# Minibinder mutations against a CoA-binding domain-containing protein from Fungi incertae sedis

Target sequence: MASQTALLIREFFSSAEQKFAVVGASADRKKFGNLVLRWYQANGYPAVIAVNPKETTIESLPSVANLSSLPGKPSDYHVSIITPPTITQSVLEEAHKNGIRRVWLQPGAESPAALEYANSNGIKIIAGGPCVLENGIPSAQL

Starting binder sequence: QPPTFDPNMTRVDAIRLFFFLSQNADVSEELVQAIANFIKKGKESDREEFLRLLKEQYEAYLAQQ

A model of the two together, with the target as the first chain:
Amino acid sequence: MASQTALLIREFFSSAEQKFAVVGASADRKKFGNLVLRWYQANGYPAVIAVNPKETTIESLPSVANLSSLPGKPSDYHVSIITPPTITQSVLEEAHKNGIRRVWLQPGAESPAALEYANSNGIKIIAGGPCVLENGIPSAQL
Amino acid sequence: QPPTFDPNMTRVDAIRLFFFLSQNADVSEELVQAIANFIKKGKESDREEFLRLLKEQYEAYLAQQ
Repeated sequence: MASQTALLIREFFSSAEQKFAVVGASADRKKFGNLVLRWYQANGYPAVIAVNPKETTIESLPSVANLSSLPGKPSDYHVSIITPPTITQSVLEEAHKNGIRRVWLQPGAESPAALEYANSNGIKIIAGGPCVLENGIPSAQL
Repeated sequence: QPPTFDPNMTRVDAIRLFFFLSQNADVSEELVQAIANFIKKGKESDREEFLRLLKEQYEAYLAQQ
């Protein structure tokens, strides 16, 4: 049987048409948030949206200020989160408010409070080690 | 509590330390390339190079506190 984590990862990438956003995206190519954003771009998800209130574009991709500003229906997005642990809870609260049901906390973004929030509110969460750079599924392999 | 460097640290903890340093310091381009190589290739030499550069960056960060 596939592990629970492996199932969550497969469901996170559901189809090539799945919409993705990256909270904690950065214009600085030395930041983890830039590496994650470029992973989506390079691996067959060119419509990925950056979430960074200080930028209007990152890596030639649109950047929006928050999850409620995502184009179309915010609830259609699966979200990678690369934030300091002290901020991650508030990002999950925003995700829940917008009907976002699947999130991926990158290594270093986790907190016990964020994990409890996701569990209590029906958010399917990838956390505790998996990294999209390592474990993400290129769209060509779907 | 901030993550710290340990020469026996797990892969996940090393990635967590990289994330912390990338947010709190100006990490080197060599370190960025080293984590990319480590993730993609997984050779022992890639791990050794990543940990060497990670340790250097962590020590530089501590010197500035």

All structures and binding outcomes here are computed predictions, not measurements.

## F19H and Q23E

Variant F19H/Q23E is predicted to bind better than the starting design and becomes the incumbent. On the binder's first helix, His19 keeps the phenylalanine's contacts with target Phe32, Ile82 and Gly108, gives up Thr83 and Ala109, and hydrogen-bonds to the Pro107 backbone. Glu23 only grazes target Lys31, while binder Ser22 gains a hydrogen bond to the target's Phe32 backbone. These bonds plausibly help, though neither mutation is tested alone.

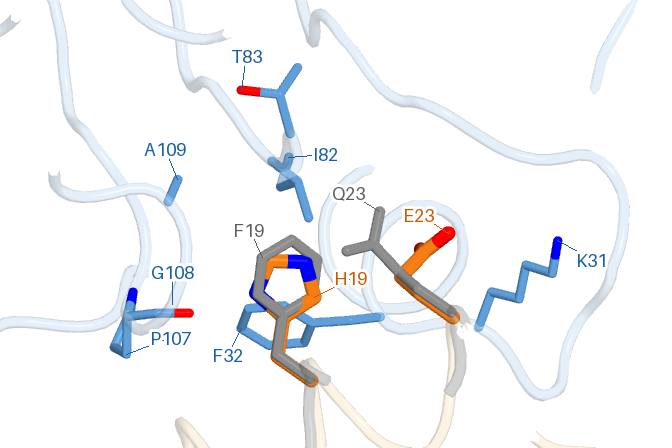
F19H and Q23E near target Lys31, Phe32, Ile82 and Pro107, with old side chains gray, new ones orange and target residues blue. In every panel, a dashed line is a polar contact in that particular model; the text goes by what most predictions agree on, which may be fewer bonds.

## F18M

F18M sends predicted affinity sharply down. Phe18, on the first helix, rests against target Phe32 and Leu35, whereas methionine reaches only Phe32. Binder Ile35 picks up Phe32, but Ser22 loses its hydrogen bond. A broad, rigid ring probably fills this hydrophobic patch better than a flexible chain.

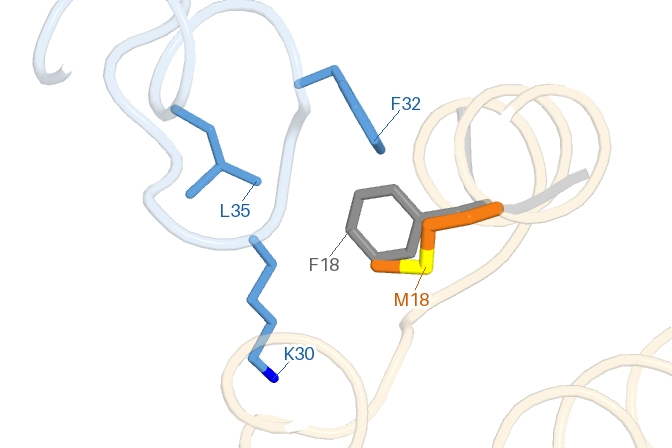
F18M beside target Phe32 and Leu35.

## A36L

Predicted affinity after A36L stands above the incumbent's, and the mutation is kept. Ala36, on the second helix, has no steady target contact. Leucine brushes target Leu35, and binder Glu29 now meets target Lys30. The longer side chain may extend the hydrophobic interface, although its direct contact is light.

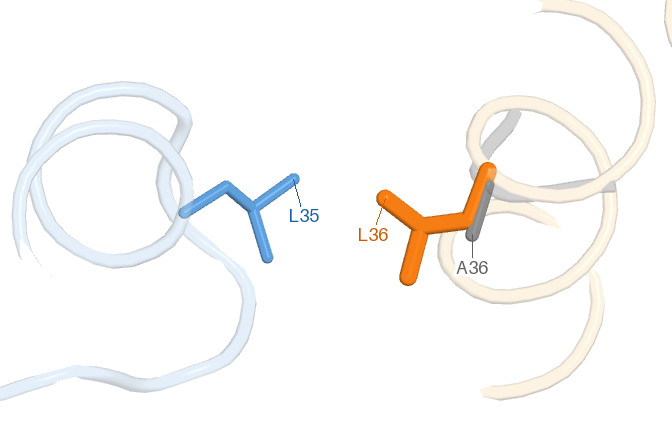
A36L beside target Leu35.

## V32R

For V32R, the prediction is weaker binding. Arginine keeps this second-helix position's contacts with target Lys30 and Leu35 but brings a positive charge close to target Arg38, so repulsion is a likely cause. Lys30 also loses its backbone hydrogen bond with binder Val27 and its contact with Glu29.

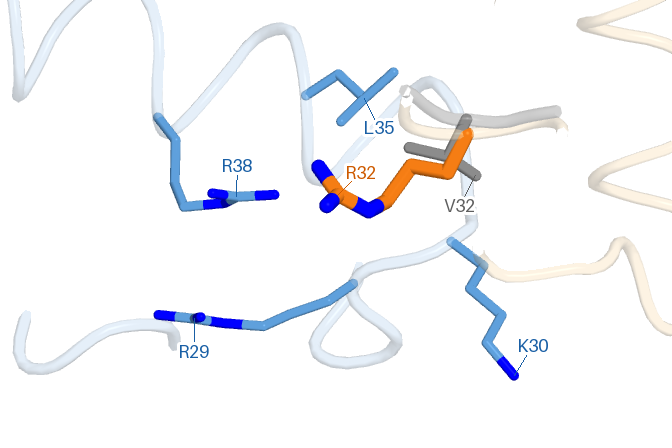
V32R among target Lys30, Leu35 and Arg38.

## E23S

E23S has essentially no effect on predicted binding, so Glu23 stays. Serine gives up the glutamate's faint contact with target Lys31, which apparently contributes little.

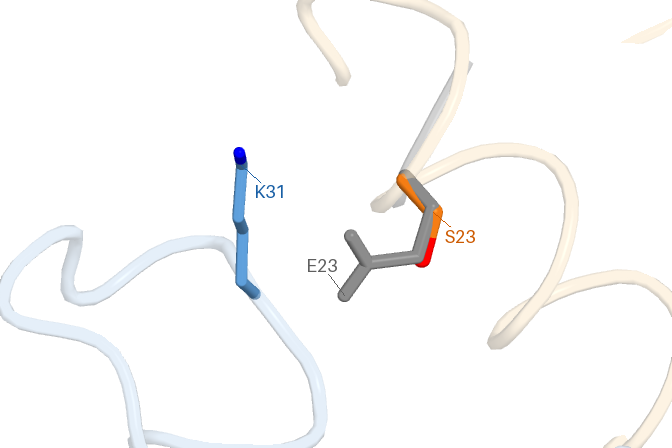
E23S near target Lys31.

## H19F, S22Q and V27I

Variant H19F/S22Q/V27I is modelled as a poorer binder than the incumbent. Phe19 adds contacts with target Thr83 and Pro84 but cannot hydrogen-bond to Pro107. Gln22 keeps the bond to target Phe32 and adds a backbone bond with Lys31. In the binder's loop, Ile27 retains the backbone bond to target Lys30 but no longer nestles against it, and binder Phe18 loses target Leu35. The missing histidine bond is one suspect among several.

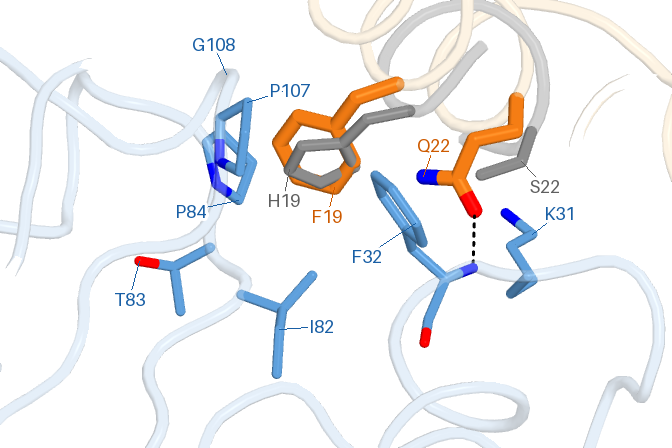
H19F and S22Q near target Lys31, Phe32, Pro84 and Pro107.

## H19W and I39Y

With H19W and I39Y, computed affinity falls steeply. Trp19 adds target Thr83, but the hydrogen bonds from binder positions 19 and 22 both disappear. Tyr39, on the second helix, touches target Leu133 and Glu134 as isoleucine does. A new salt bridge from binder Glu23 to target Lys31 does not compensate. Tryptophan may be too bulky here, though tyrosine could share the blame.

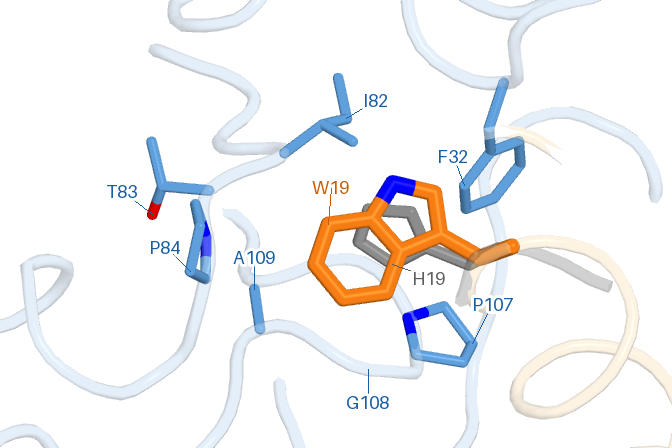
H19W near target Phe32, Ile82, Thr83 and Pro107.

## V12S, D13E and H19Q

Predicted affinity after V12S, D13E and H19Q lies far below the incumbent's. Ser12 loosens valine's contact with target Gly129, and position 13 stays off the interface. Gln19 retains only target Phe32, while binder Arg16 loses Gly108 and Ser22 loses Lys31. Polarity alone seems insufficient at position 19, where ring shape may also matter.

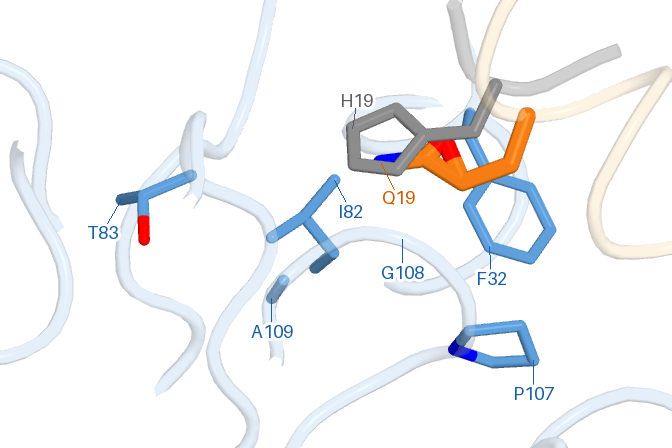
H19Q near target Phe32, Ile82, Pro107 and Gly108.

## I15F and I39M

I15F with I39M comes out as a likely weaker binder in the model. Phe15, on the first helix, keeps target Pro107 but trades Phe32 for Cys131 and Glu134. Met39 holds target Leu133 and releases Glu134. The Glu23 bridge to target Lys31 again appears without rescuing the variant. Branched isoleucine may fit either site better.

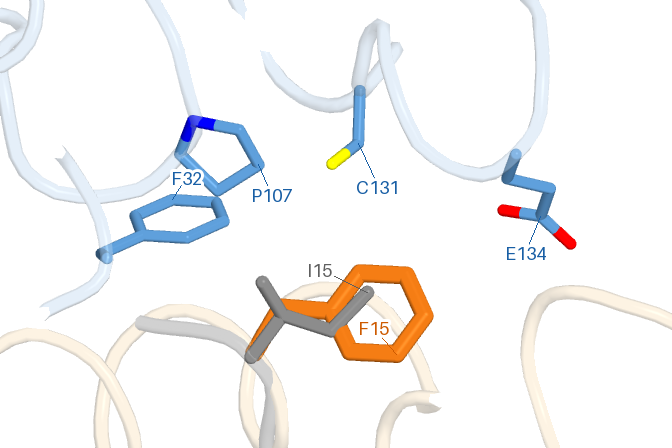
I15F among target Phe32, Pro107, Cys131 and Glu134.

## E29D

The predicted effect of E29D is neutral, and Glu29 remains. At this second-helix position, aspartate turns a simple contact with target Lys30 into a salt bridge. Such a pair may gain little if water competes for both charges.

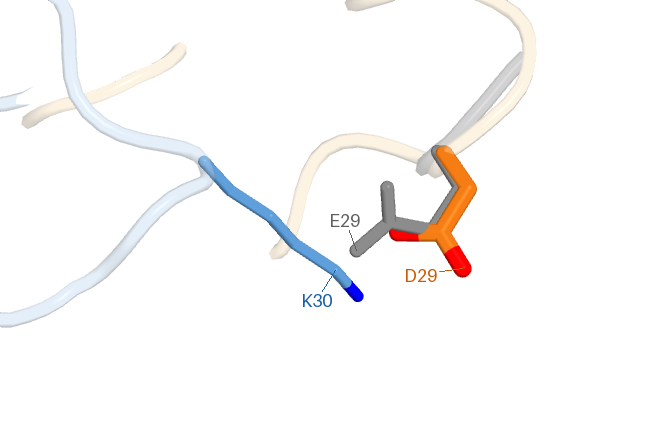
E29D beside target Lys30.

## R11F, S22V and I39R

Variant R11F/S22V/I39R is predicted to be a severely compromised binder. The model cannot place it reliably, so its contacts are unknown. Chemically, Phe11 cannot keep arginine's salt bridge to target Glu134, Val22 lacks serine's hydroxyl, and Arg39 puts a charge where isoleucine meets target Leu133. Any of these could contribute.

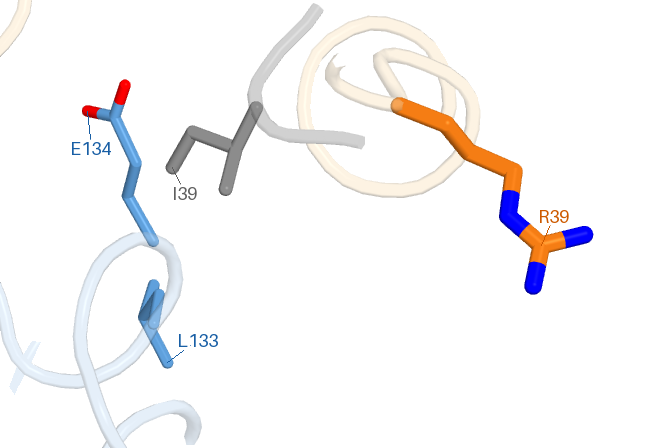
I39R near target Leu133 and Glu134, with the variant laid onto the earlier design's pose.

## R11A and V12Y

R11A and V12Y together move predicted affinity down. Ala11 loses contact with target Glu134, salt bridge included. Tyr12 reaches beyond target Gly129 to Pro107 and Gly128 and hydrogen-bonds to Glu110, while binder Arg16 loses its bridge to that glutamate. Those losses probably outweigh the added contacts, which include a Glu23 bridge to target Lys31.

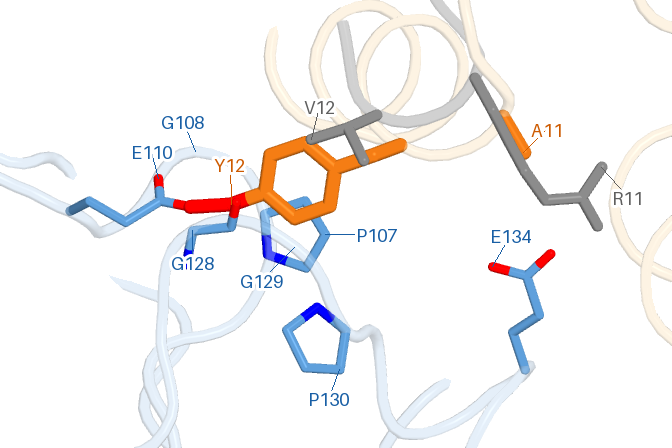
V12Y and R11A near target Pro107, Glu110, Gly129 and Glu134.

## R16K, E23I and I39A

After R16K, E23I and I39A, expected affinity sits below the incumbent's. Lys16, on the first helix, keeps target Pro107 but loses Gly108 and the Glu110 salt bridge. Ile23 has no steady contact, and Ala39 still touches target Leu133 and Glu134. Positive charge alone may not replace arginine's reach, though the smaller residue at 39 could also cost something.

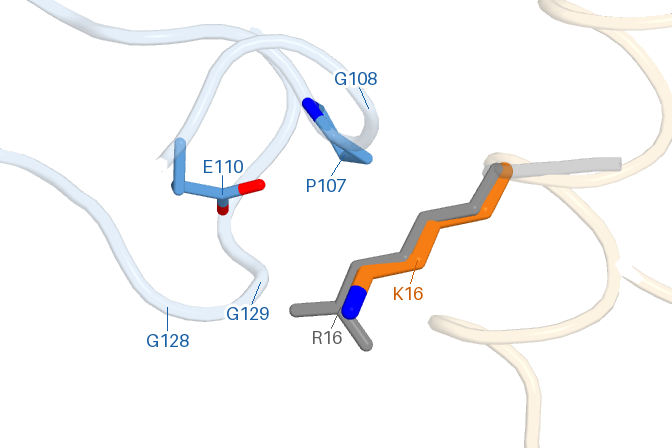
R16K near target Pro107, Gly108 and Glu110.

## R16H

In short, R16H is predicted to bind much worse. Histidine preserves the contacts with target Pro107 and Gly108 but, shorter and mostly uncharged, makes no salt bridge to Glu110. This single mutation supports that bridge's importance, although the contacts do not explain why the drop exceeds that of the Lys16 variant.

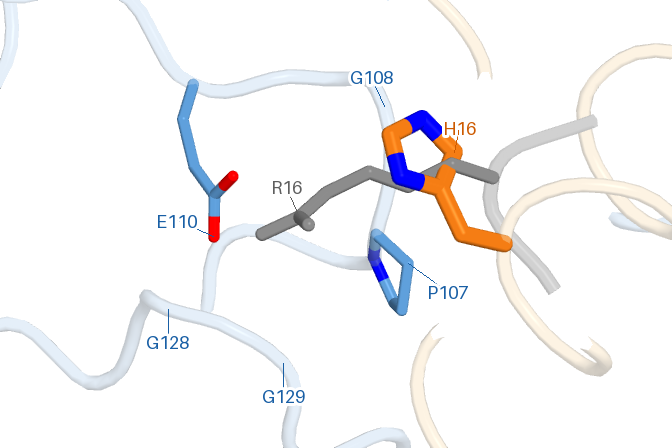
R16H near target Pro107, Gly108 and Glu110.

## R11K, V32G and F50L

The combined effect of R11K, V32G and F50L on predicted binding is favorable, making this variant the incumbent. Lys11 preserves the salt bridge to target Glu134. Gly32 leaves target Lys30 and only skims Leu35, and position 50, on the third helix, remains off the interface. Binder His19 gains target Thr83 and Ala109, while Lys30 loses its salt bridge with binder Asp26 and its backbone bond with Val27. The first helix may settle more snugly, but no single mutation can be credited.

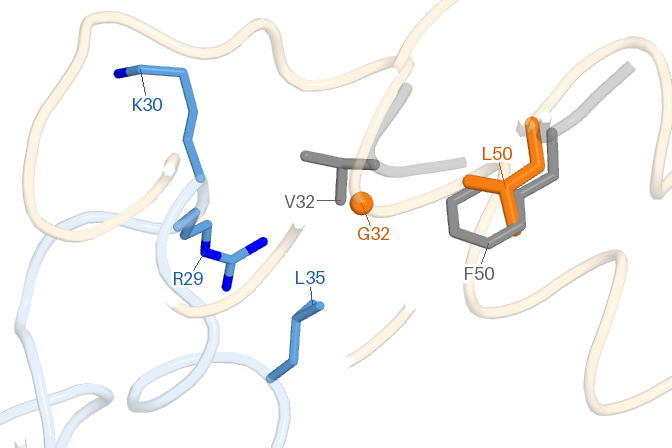
V32G and F50L, with target Arg29, Lys30 and Leu35.

## S22R

Variant S22R is expected to bind far more weakly and is set aside. No dependable binding arrangement emerges. Serine lies against target Lys31 and bonds to the Phe32 backbone, so a long, positive arginine may crowd the site or repel nearby lysines.

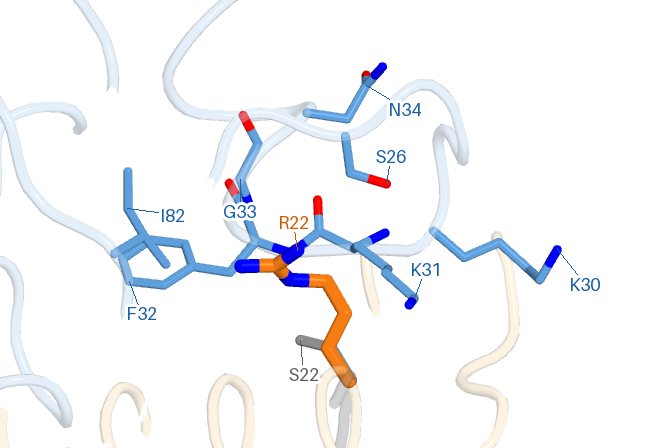
S22R near target Lys30, Lys31 and Phe32, with the variant laid onto the earlier design's pose.

## The best design

The best design carries R11K, F19H, Q23E, V32G, A36L and F50L. It is predicted to bind far better than the starting design, with a confidently modelled interface.

Final binder sequence: QPPTFDPNMTKVDAIRLFHFLSENADVSEELGQAILNFIKKGKESDREELLRLLKEQYEAYLAQQ

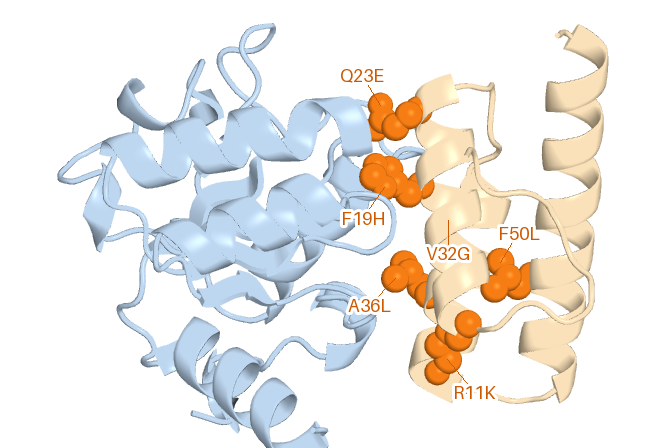
The final complex, with the target pale blue, the binder pale orange and side chains that differ from the start as orange spheres.

## What this target wants

The predictions favor a first helix that surrounds target Phe32 with Ile15, aromatic Phe18 and His19, the histidine also bonding to the target's Pro107 backbone. Small, polar Ser22 bonds to the Phe32 backbone, and Val12 covers target Gly129. Two salt bridges complete this face: arginine at binder position 16 for target Glu110, and lysine or arginine at 11 for Glu134. On the second helix, hydrophobic Leu36 and Ile39 cover target Leu35 and Leu133.

The predictions disfavor methionine at binder position 18, histidine at 16, and arginine at 22 or 32. Every variant replacing His19 or Ile39 also fares worse, though always alongside other mutations. Positions 23 and 29 look tolerant, and added salt bridges to target Lys30 or Lys31 bring no evident gain.